# Reading a minibinder interface, edit by edit

A tyrosine sits in a loop of the target, a HotDog ACOT-type domain-containing protein, beside a helix and a strand whose backbone is open for pairing. A 63-residue minibinder meets this site with a helix and a strand of its own.

Target sequence: MATSDDAETLTHRLILPRDGNHHGTLYAGVLLSLALEAAYAAAFRAAGLNANLVLKRVLDLRCFEPVPIGCVVEIRAREVHRARAQVVVALFGSPLGERASPWMDAIMQFVPVDESGRPEPLEGESAMVPSELPSPWSQLRERGIRLLAVRT

Starting binder: MKKKKLTEEEQEKKMKEFERIHDRIEDFFKKNGIDYKLRSVIDLEEQYITLEVEILFKNKKKQ

Predicted starting complex, target first:
């Protein structure tokens, strides 16, 4: 069984001058790349390391504030919703130690696939997403479910 | 309360910043050879941009 800490992935990175523009802020593509690394890790933890996962959608990526060069970002990611053949991960990035003031958040949909690229259900027993999630994850889950519903 | 009201000049600068974020996110997917659809919405009142990306699967995925 997974330990109690398996739900969240924490990623930390010092933002260097080469990661940003001449105005001293992080390029959005670099921030996305960091977010994807954290999101994939959370998705693999949820689905199992042997799962074959593809990113289907960035359901919502919100950018609130520029990220300064020279700060340490913390990106927290976790599974917030699951259905037969999908894992939904939410994440947010904030200054280290300032989680109440995120620079960005995002919700991402992953699909487990077979070798031909077709969606397949996750195999075996895996930890389920609790029906109640603490803040801020509960709000992100609700937003993700709403965004998925609009797609169909 | 809400973010400080922006002057016309500040609004234009903010719009350019958000458009740059849109372009950088789009470049990420283009550079990696990923077929995609991208939509974005700029909320000047709350002063953020939101982006949605759908990854397009054509046939089979290969290494």
């Amino acid at each position: 069984m997974a330990t109690s800490d398996d739900a969240e992935t924490l990623t930390h990175r010092l933002i260097l001058p080469r990661d940003g523009n001449h105005h001293g802020t992080l390029y959005a593509g670099v921030l996305l790349s960091l977010a994807l690394e954290a999101a994939y890790a959370a998705a693999f933890r949820a689905a199992g390391l042997n799962a074959n996962l593809v990113l289907k959608r960035v359901l919502d990526l919100r950018c609130f504030e520029p990220v300064p060069i020279g700060c340490v970002v913390e990106i927290r990611a976790r599974e917030v919703h699951r259905a037969r053949a999908q894992v939904v991960v939410a994440l947010f990035g904030s200054p280290l130690g300032e989680r109440a003031s995120p620079w960005m958040d995002a919700i991402m949909q992953f699909v487990p696939v077979d070798e031909s690229g077709r969606p397949e259900p996750l195999e075996g027993e895996s930890a389920m997403v609790p029906s109640e999630l603490p803040s801020p994850w509960s709000q992100l889950r609700e937003r993700g479910i709403r965004l998925l519903a609009v797609r169909t | 309360m809400k973010k400080k009201k922006l002057t016309e000049e500040e609004q234009e600068k903010k719009m350019k910043e958000f458009e740059r974020i849109h372009d950088r996110i789009e470049d990420f997917f283009k550079k990696n050879g990923i077929d995609y659809k991208l939509r974005s919405v700029i909320d000047l009142e709350e002063q953020y941009i939101t982006l949605e990306v759908e990854i397009l699967f054509k046939n089979k995925k290969k290494q």

All structures and changes in binding described here come from computation, not experiment.

At the start, the binder's first helix lays I21, R24, I25, F28 and F29 over a patch that includes target Y27, A28 and L32. Along its second strand, I49, L51, V53 and I55 form backbone hydrogen bonds with target C63, L61, V58 and K56. Each variant is built on, and compared with, the current lead, initially this starting design.

## 1. F28I

Can isoleucine stand in for a phenylalanine on the binder's helix?

Prediction: Binding is reduced. Binder F28 rests against target L32 and L36, which a shorter, branched side chain may reach poorly. The variant cannot be placed reliably on the target, so the cause is uncertain.

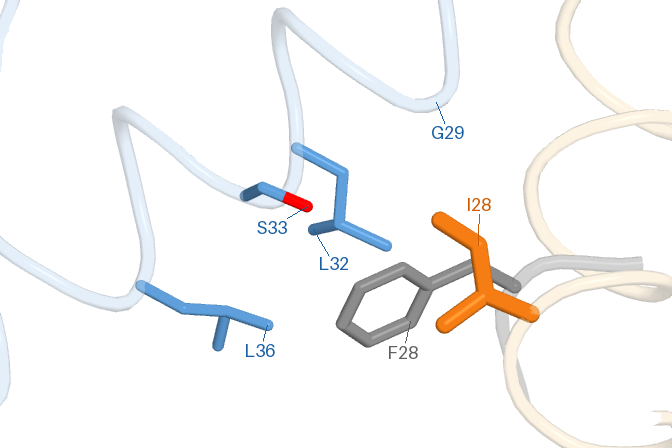
F28I near target L32 and L36, with the old side chain gray, the new one orange and target residues blue. In every panel, a dashed line is a polar contact in that particular model; the text follows the consensus of the predictions, so the two can differ.

## 2. E52N

What happens when a strand glutamate becomes a shorter, neutral asparagine?

Prediction: Binding is improved, and E52N enters the current lead. Binder N52 keeps the contact with target L59 but gives up the salt bridge to target R151, and binder E54 loses its bridge to target R57. However, binder R39 no longer lies near target R151, and relief of that repulsion may outweigh the losses.

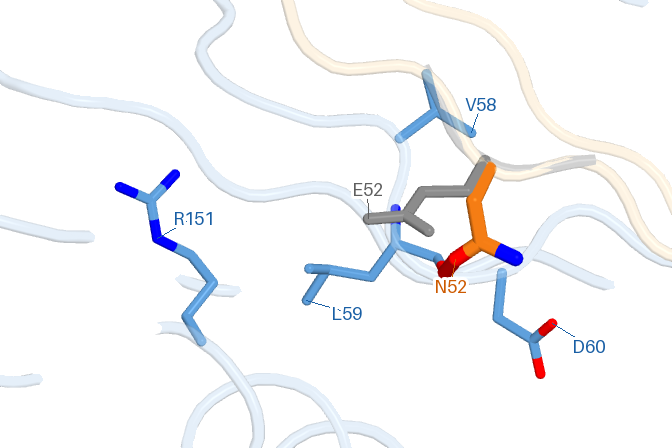
E52N beside target L59, D60 and R151.

## 3. I49L and F57Y

How does the binder fare with leucine in the strand and tyrosine in the following loop?

Prediction: Affinity is lower. Binder L49 retains its backbone bond to target C63 but loses the packing there. Binder Y57 stays on target V54, trading target K56 for contact with target L55 and a hydrogen bond to its backbone. The lost packing may matter, but the edits are not separated.

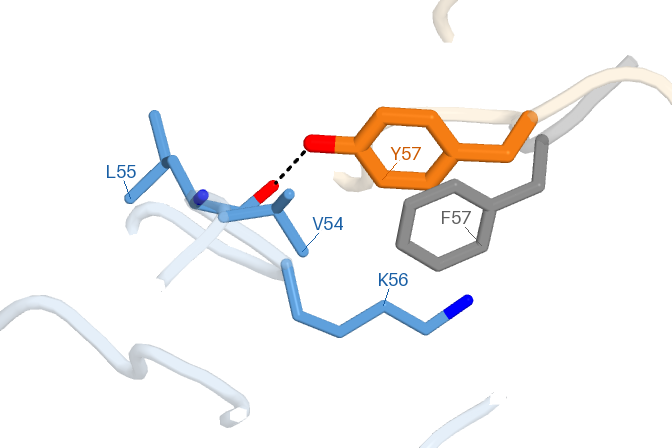
F57Y beside target V54, L55 and K56.

## 4. I25V and Q47N

What if a helix residue and a strand residue each lose a carbon?

Prediction: The pair is expected to hurt binding. Binder I25 sits against target A28 and L32, whereas valine only grazes them. Binder position 47 is marginal with either amide, so looser helix packing is the likelier explanation.

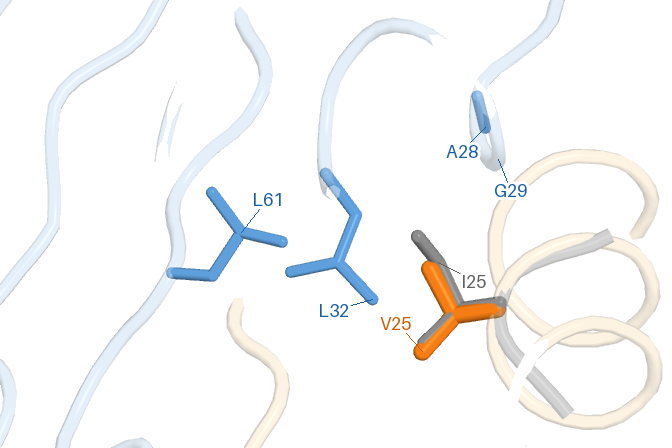
I25V among target A28, L32 and L61.

## 5. Q47R

Does a positive charge early in the binder's pairing strand make a difference?

Prediction: Binding is essentially unchanged, and the edit is not kept. Like glutamine, arginine only brushes target C63 and F64. The salt bridge from binder K3 to target E65 disappears, suggesting that it contributes little.

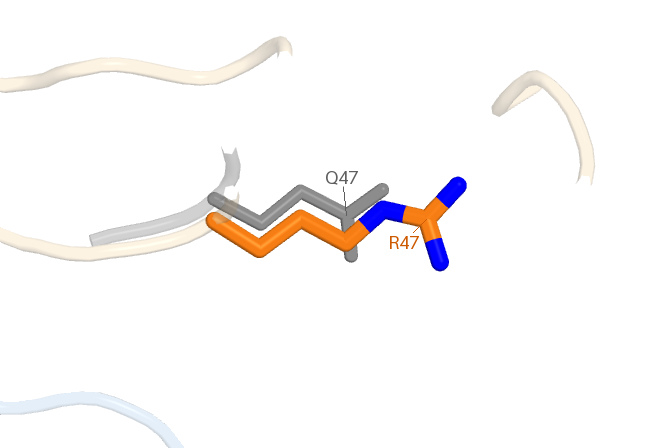
Q47R, with no target residue close enough to be drawn.

## 6. R24W and L51R

What follows from putting tryptophan on the helix and arginine on the strand?

Prediction: Binding is greatly reduced. In the current lead, binder R24 lies against target Y27 and binder L51 against target L61. A charge may be costly in that leucine contact, but with paired edits and no reliable bound structure, blame cannot be assigned.

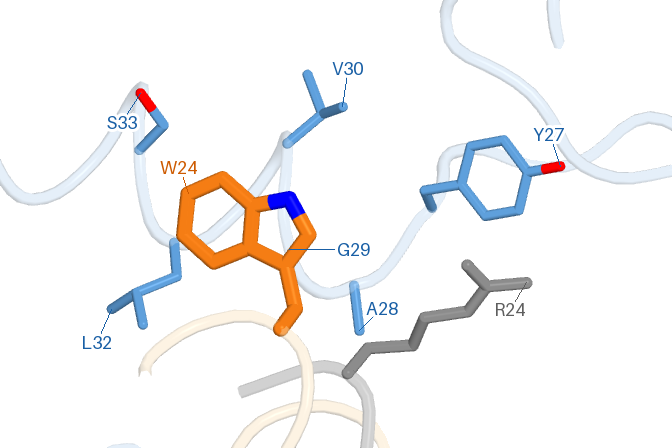
R24W near target Y27, A28 and G29.

## 7. T50M

Can methionine replace a small polar residue on the binder's strand?

Prediction: The effect on binding is strongly negative. Binder T50 fits against target D60 and R62, while the variant finds no dependable placement. A long, nonpolar side chain may be a poor match for these charged neighbours.

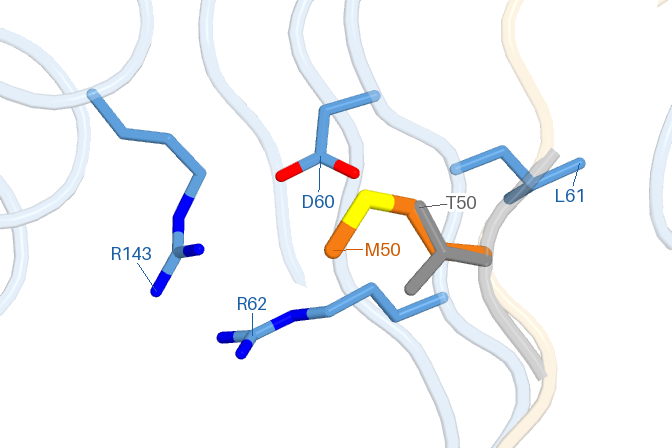
T50M near target D60, R62 and R143.

## 8. L51G and F57P

How do glycine in the strand and proline in the loop affect the binder?

Prediction: Affinity is far lower. The edits remove the side chains that cover target L61 and target V54 and K56, respectively, and no trustworthy bound arrangement emerges. Glycine also favors strands poorly, so backbone pairing may suffer.

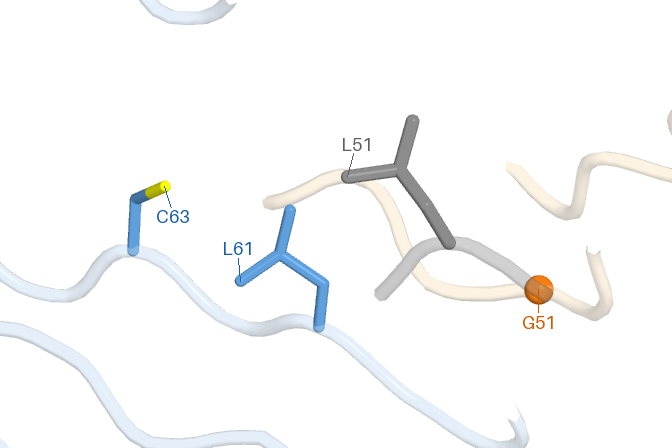
L51G beside target L61 and C63.

## 9. R24E and F57D

What if both the helix arginine and the loop phenylalanine become acidic?

Prediction: Binding is greatly improved, and both edits join the current lead. Binder E24 keeps the contact with target Y27, adds packing against target A28, and hydrogen-bonds to target N21 and the A28 backbone. Along the helix, binder K14 now pairs with target E65 and binder R20 meets target H23. Binder D57 makes no lasting contact, so E24 is the likelier source of the gain, though it is not tested alone.

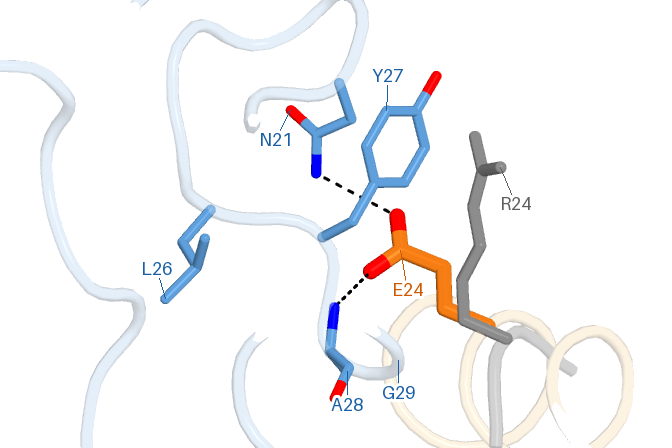
R24E beside target N21, Y27 and A28.

## 10. E24D and I55R

What comes of shortening that glutamate while placing arginine late in the strand?

Prediction: Together they severely impair binding. Binder D24 still bonds to the backbone of target A28 but no longer reaches target N21. Binder R55 keeps its backbone bond while losing isoleucine's packing against target L55 and K56. Either loss could contribute.

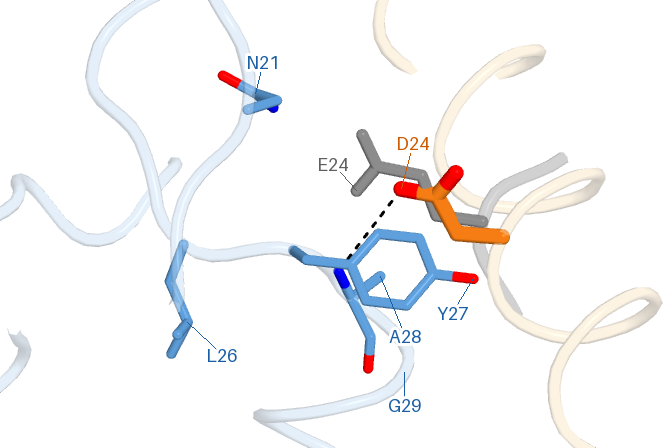
E24D beside target N21, Y27 and A28.

## 11. E24I and T50H

How are isoleucine on the helix and histidine on the strand received?

Prediction: Affinity is much lower. Binder I24 touches target Y27 and A28, but its side chain cannot hydrogen-bond, and the contacts of binder K14 and R20 vanish. Binder H50 preserves threonine's hydrogen bond to target D60 and adds packing on target D60 and R62. Lost polar anchoring, added bulk or both may be responsible.

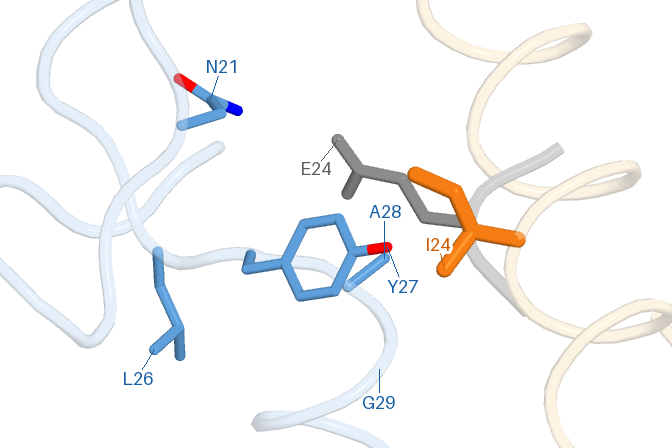
E24I near target N21, Y27 and A28.

## 12. T50S and D57Y

What about serine in the strand together with tyrosine in the loop?

Prediction: Affinity is higher, and this variant becomes the current lead. Binder S50 maintains the hydrogen bond to target D60. Where aspartate had no stable partner, binder Y57 leans on target V54 and bonds to the backbone of target L55. Binder D27 also gains a hydrogen bond to target Y27. The restored loop contact plausibly helps, although serine's share is unknown.

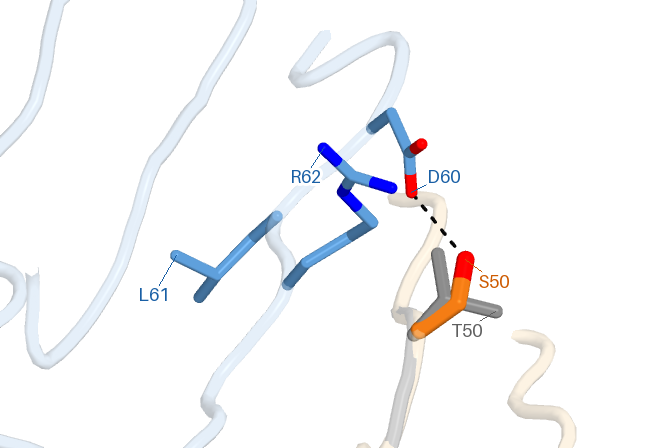
T50S beside target D60, L61 and R62.

## 13. L51R

What does arginine at binder position 51 do on its own?

Prediction: It is expected to hurt binding badly. The backbone bond and packing with target L61 both persist, and binder E17 even gains contact with target P66, so the contacts do not explain the drop. Partly burying a charge against leucine is a possible cost.

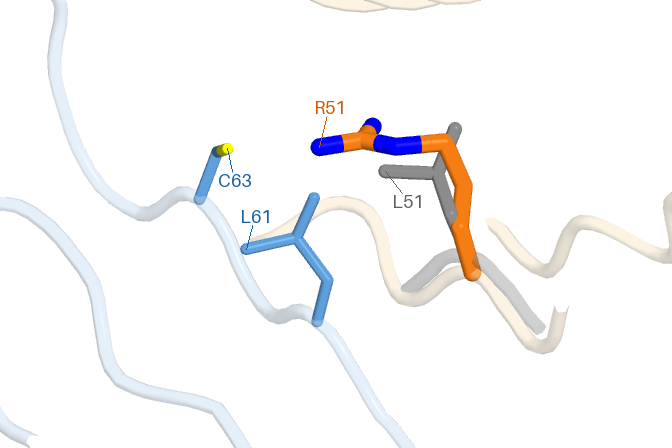
L51R beside target L61 and C63.

## 14. Q47Y and E54Y

Does adding tyrosines toward both ends of the strand change anything?

Prediction: Binding stays about the same, and neither edit is kept. Binder Y47 only skims target F64, while binder Y54 adds target K56 to the existing contact with target R57. Extra contact does not necessarily raise predicted affinity.

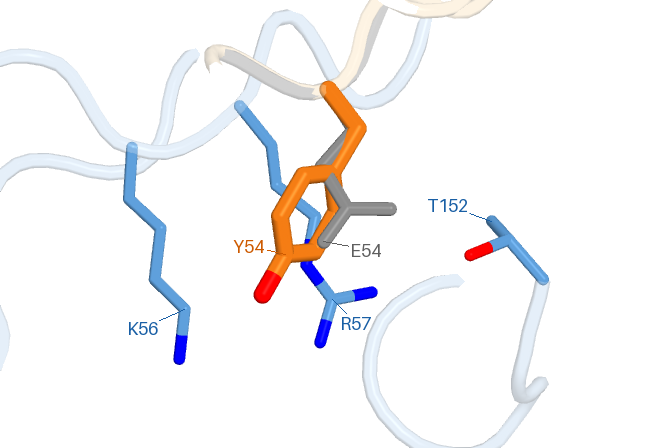
E54Y near target K56, R57 and T152.

## 15. Y48D

Can aspartate take the place of the strand's existing tyrosine?

Prediction: Affinity holds roughly level, and the current lead stays. Binder Y48 lies across target R62 and F64, whereas aspartate touches only the latter. The ring appears dispensable.

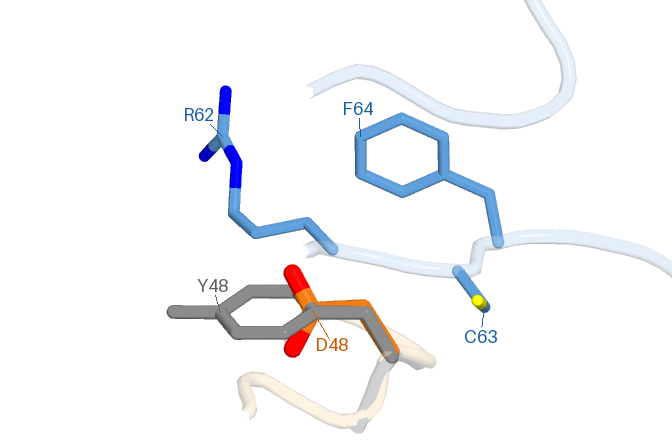
Y48D beside target R62, C63 and F64.

## 16. E24L

What if leucine replaces the glutamate facing the target's loop?

Prediction: Binding is reduced. Binder L24 retains packing against target A28 but loses the hydrogen bonds to target N21, Y27 and A28. Binder D27 also lets go of target Y27. This single edit supports the value of glutamate's polar network.

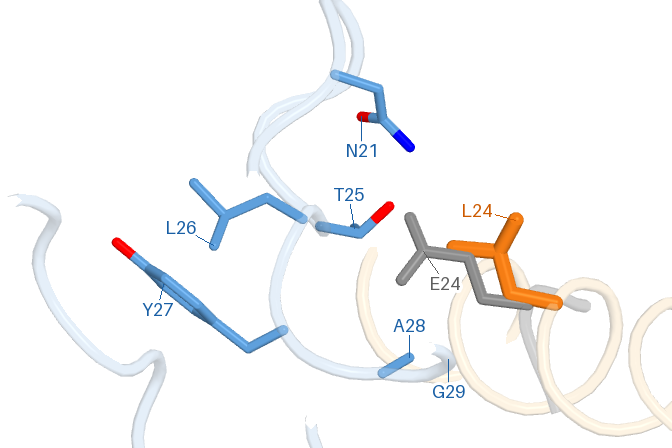
E24L near target N21, Y27 and A28.

## 17. F28D and F29L

How does the binder's helix manage when neighbouring phenylalanines become aspartate and leucine?

Prediction: Binding is about unchanged, so the edits are set aside. Binder D28 stays by target G29 and exchanges target L32 for target Y27, while binder L29 hardly reaches target L32. The contacts do not clearly explain why this is tolerated when F28I, on an earlier design, is not.

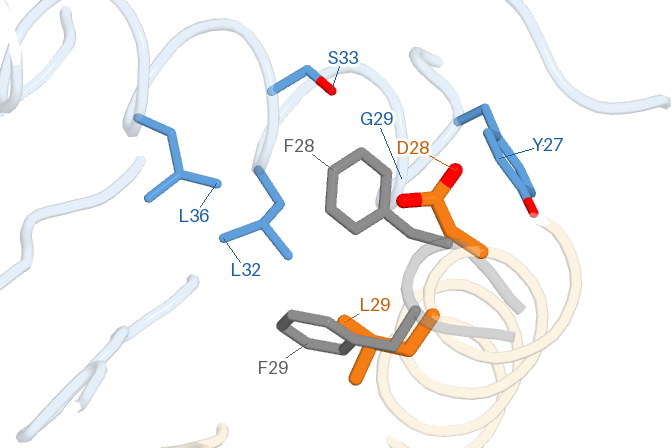
F28D and F29L near target Y27, G29 and L32.

## 18. E54T

What is the effect of strand-favoring threonine at binder position 54?

Prediction: The effect on binding is neutral, and the edit is not carried forward. Threonine keeps glutamate's contact with target R57 and adds target T152, suggesting that a negative charge is unnecessary here.

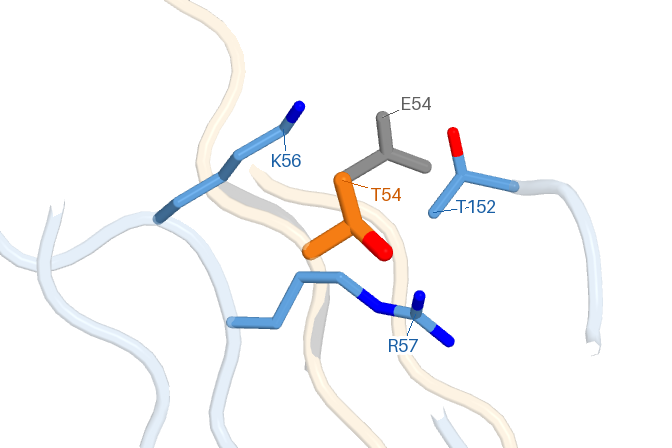
E54T near target K56, R57 and T152.

## The resulting design

Variant 12 ranks best overall, with predicted binding greatly improved over the start. It carries R24E, T50S, E52N and F57Y.

Final binder: MKKKKLTEEEQEKKMKEFERIHDEIEDFFKKNGIDYKLRSVIDLEEQYISLNVEILYKNKKKQ

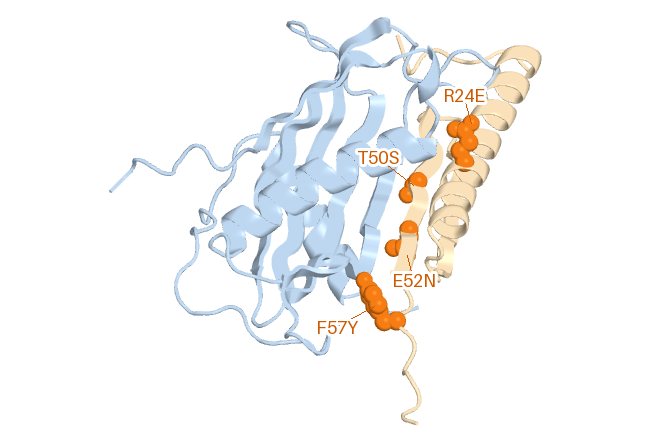
The final complex, with the target pale blue, the binder pale orange and side chains that differ from the start as orange spheres.

## What this target wants

The predictions favor a binder strand paired with the target's backbone through I49, L51, V53 and I55, all hydrophobic. Between them, they favor small, polar serine or threonine at 50, facing target D60, and asparagine over glutamate at 52. Tyrosine at binder position 57 appears to suit target V54 and L55, though it is never tested alone.

On the binder's helix, they favor glutamate at 24, long enough to hydrogen-bond to both target N21 and the A28 backbone, and probably isoleucine at 25 against target A28 and L32. Binder positions 47, 48 and 54 tolerate change, while the evidence at 28 is mixed.

The clearest binder edits to avoid are arginine at 51, methionine at 50, leucine at 24 and isoleucine at 28, each predicted to impair binding on its own. Glycine at 51 and arginine at 55 are also suspect, but appear only alongside other edits.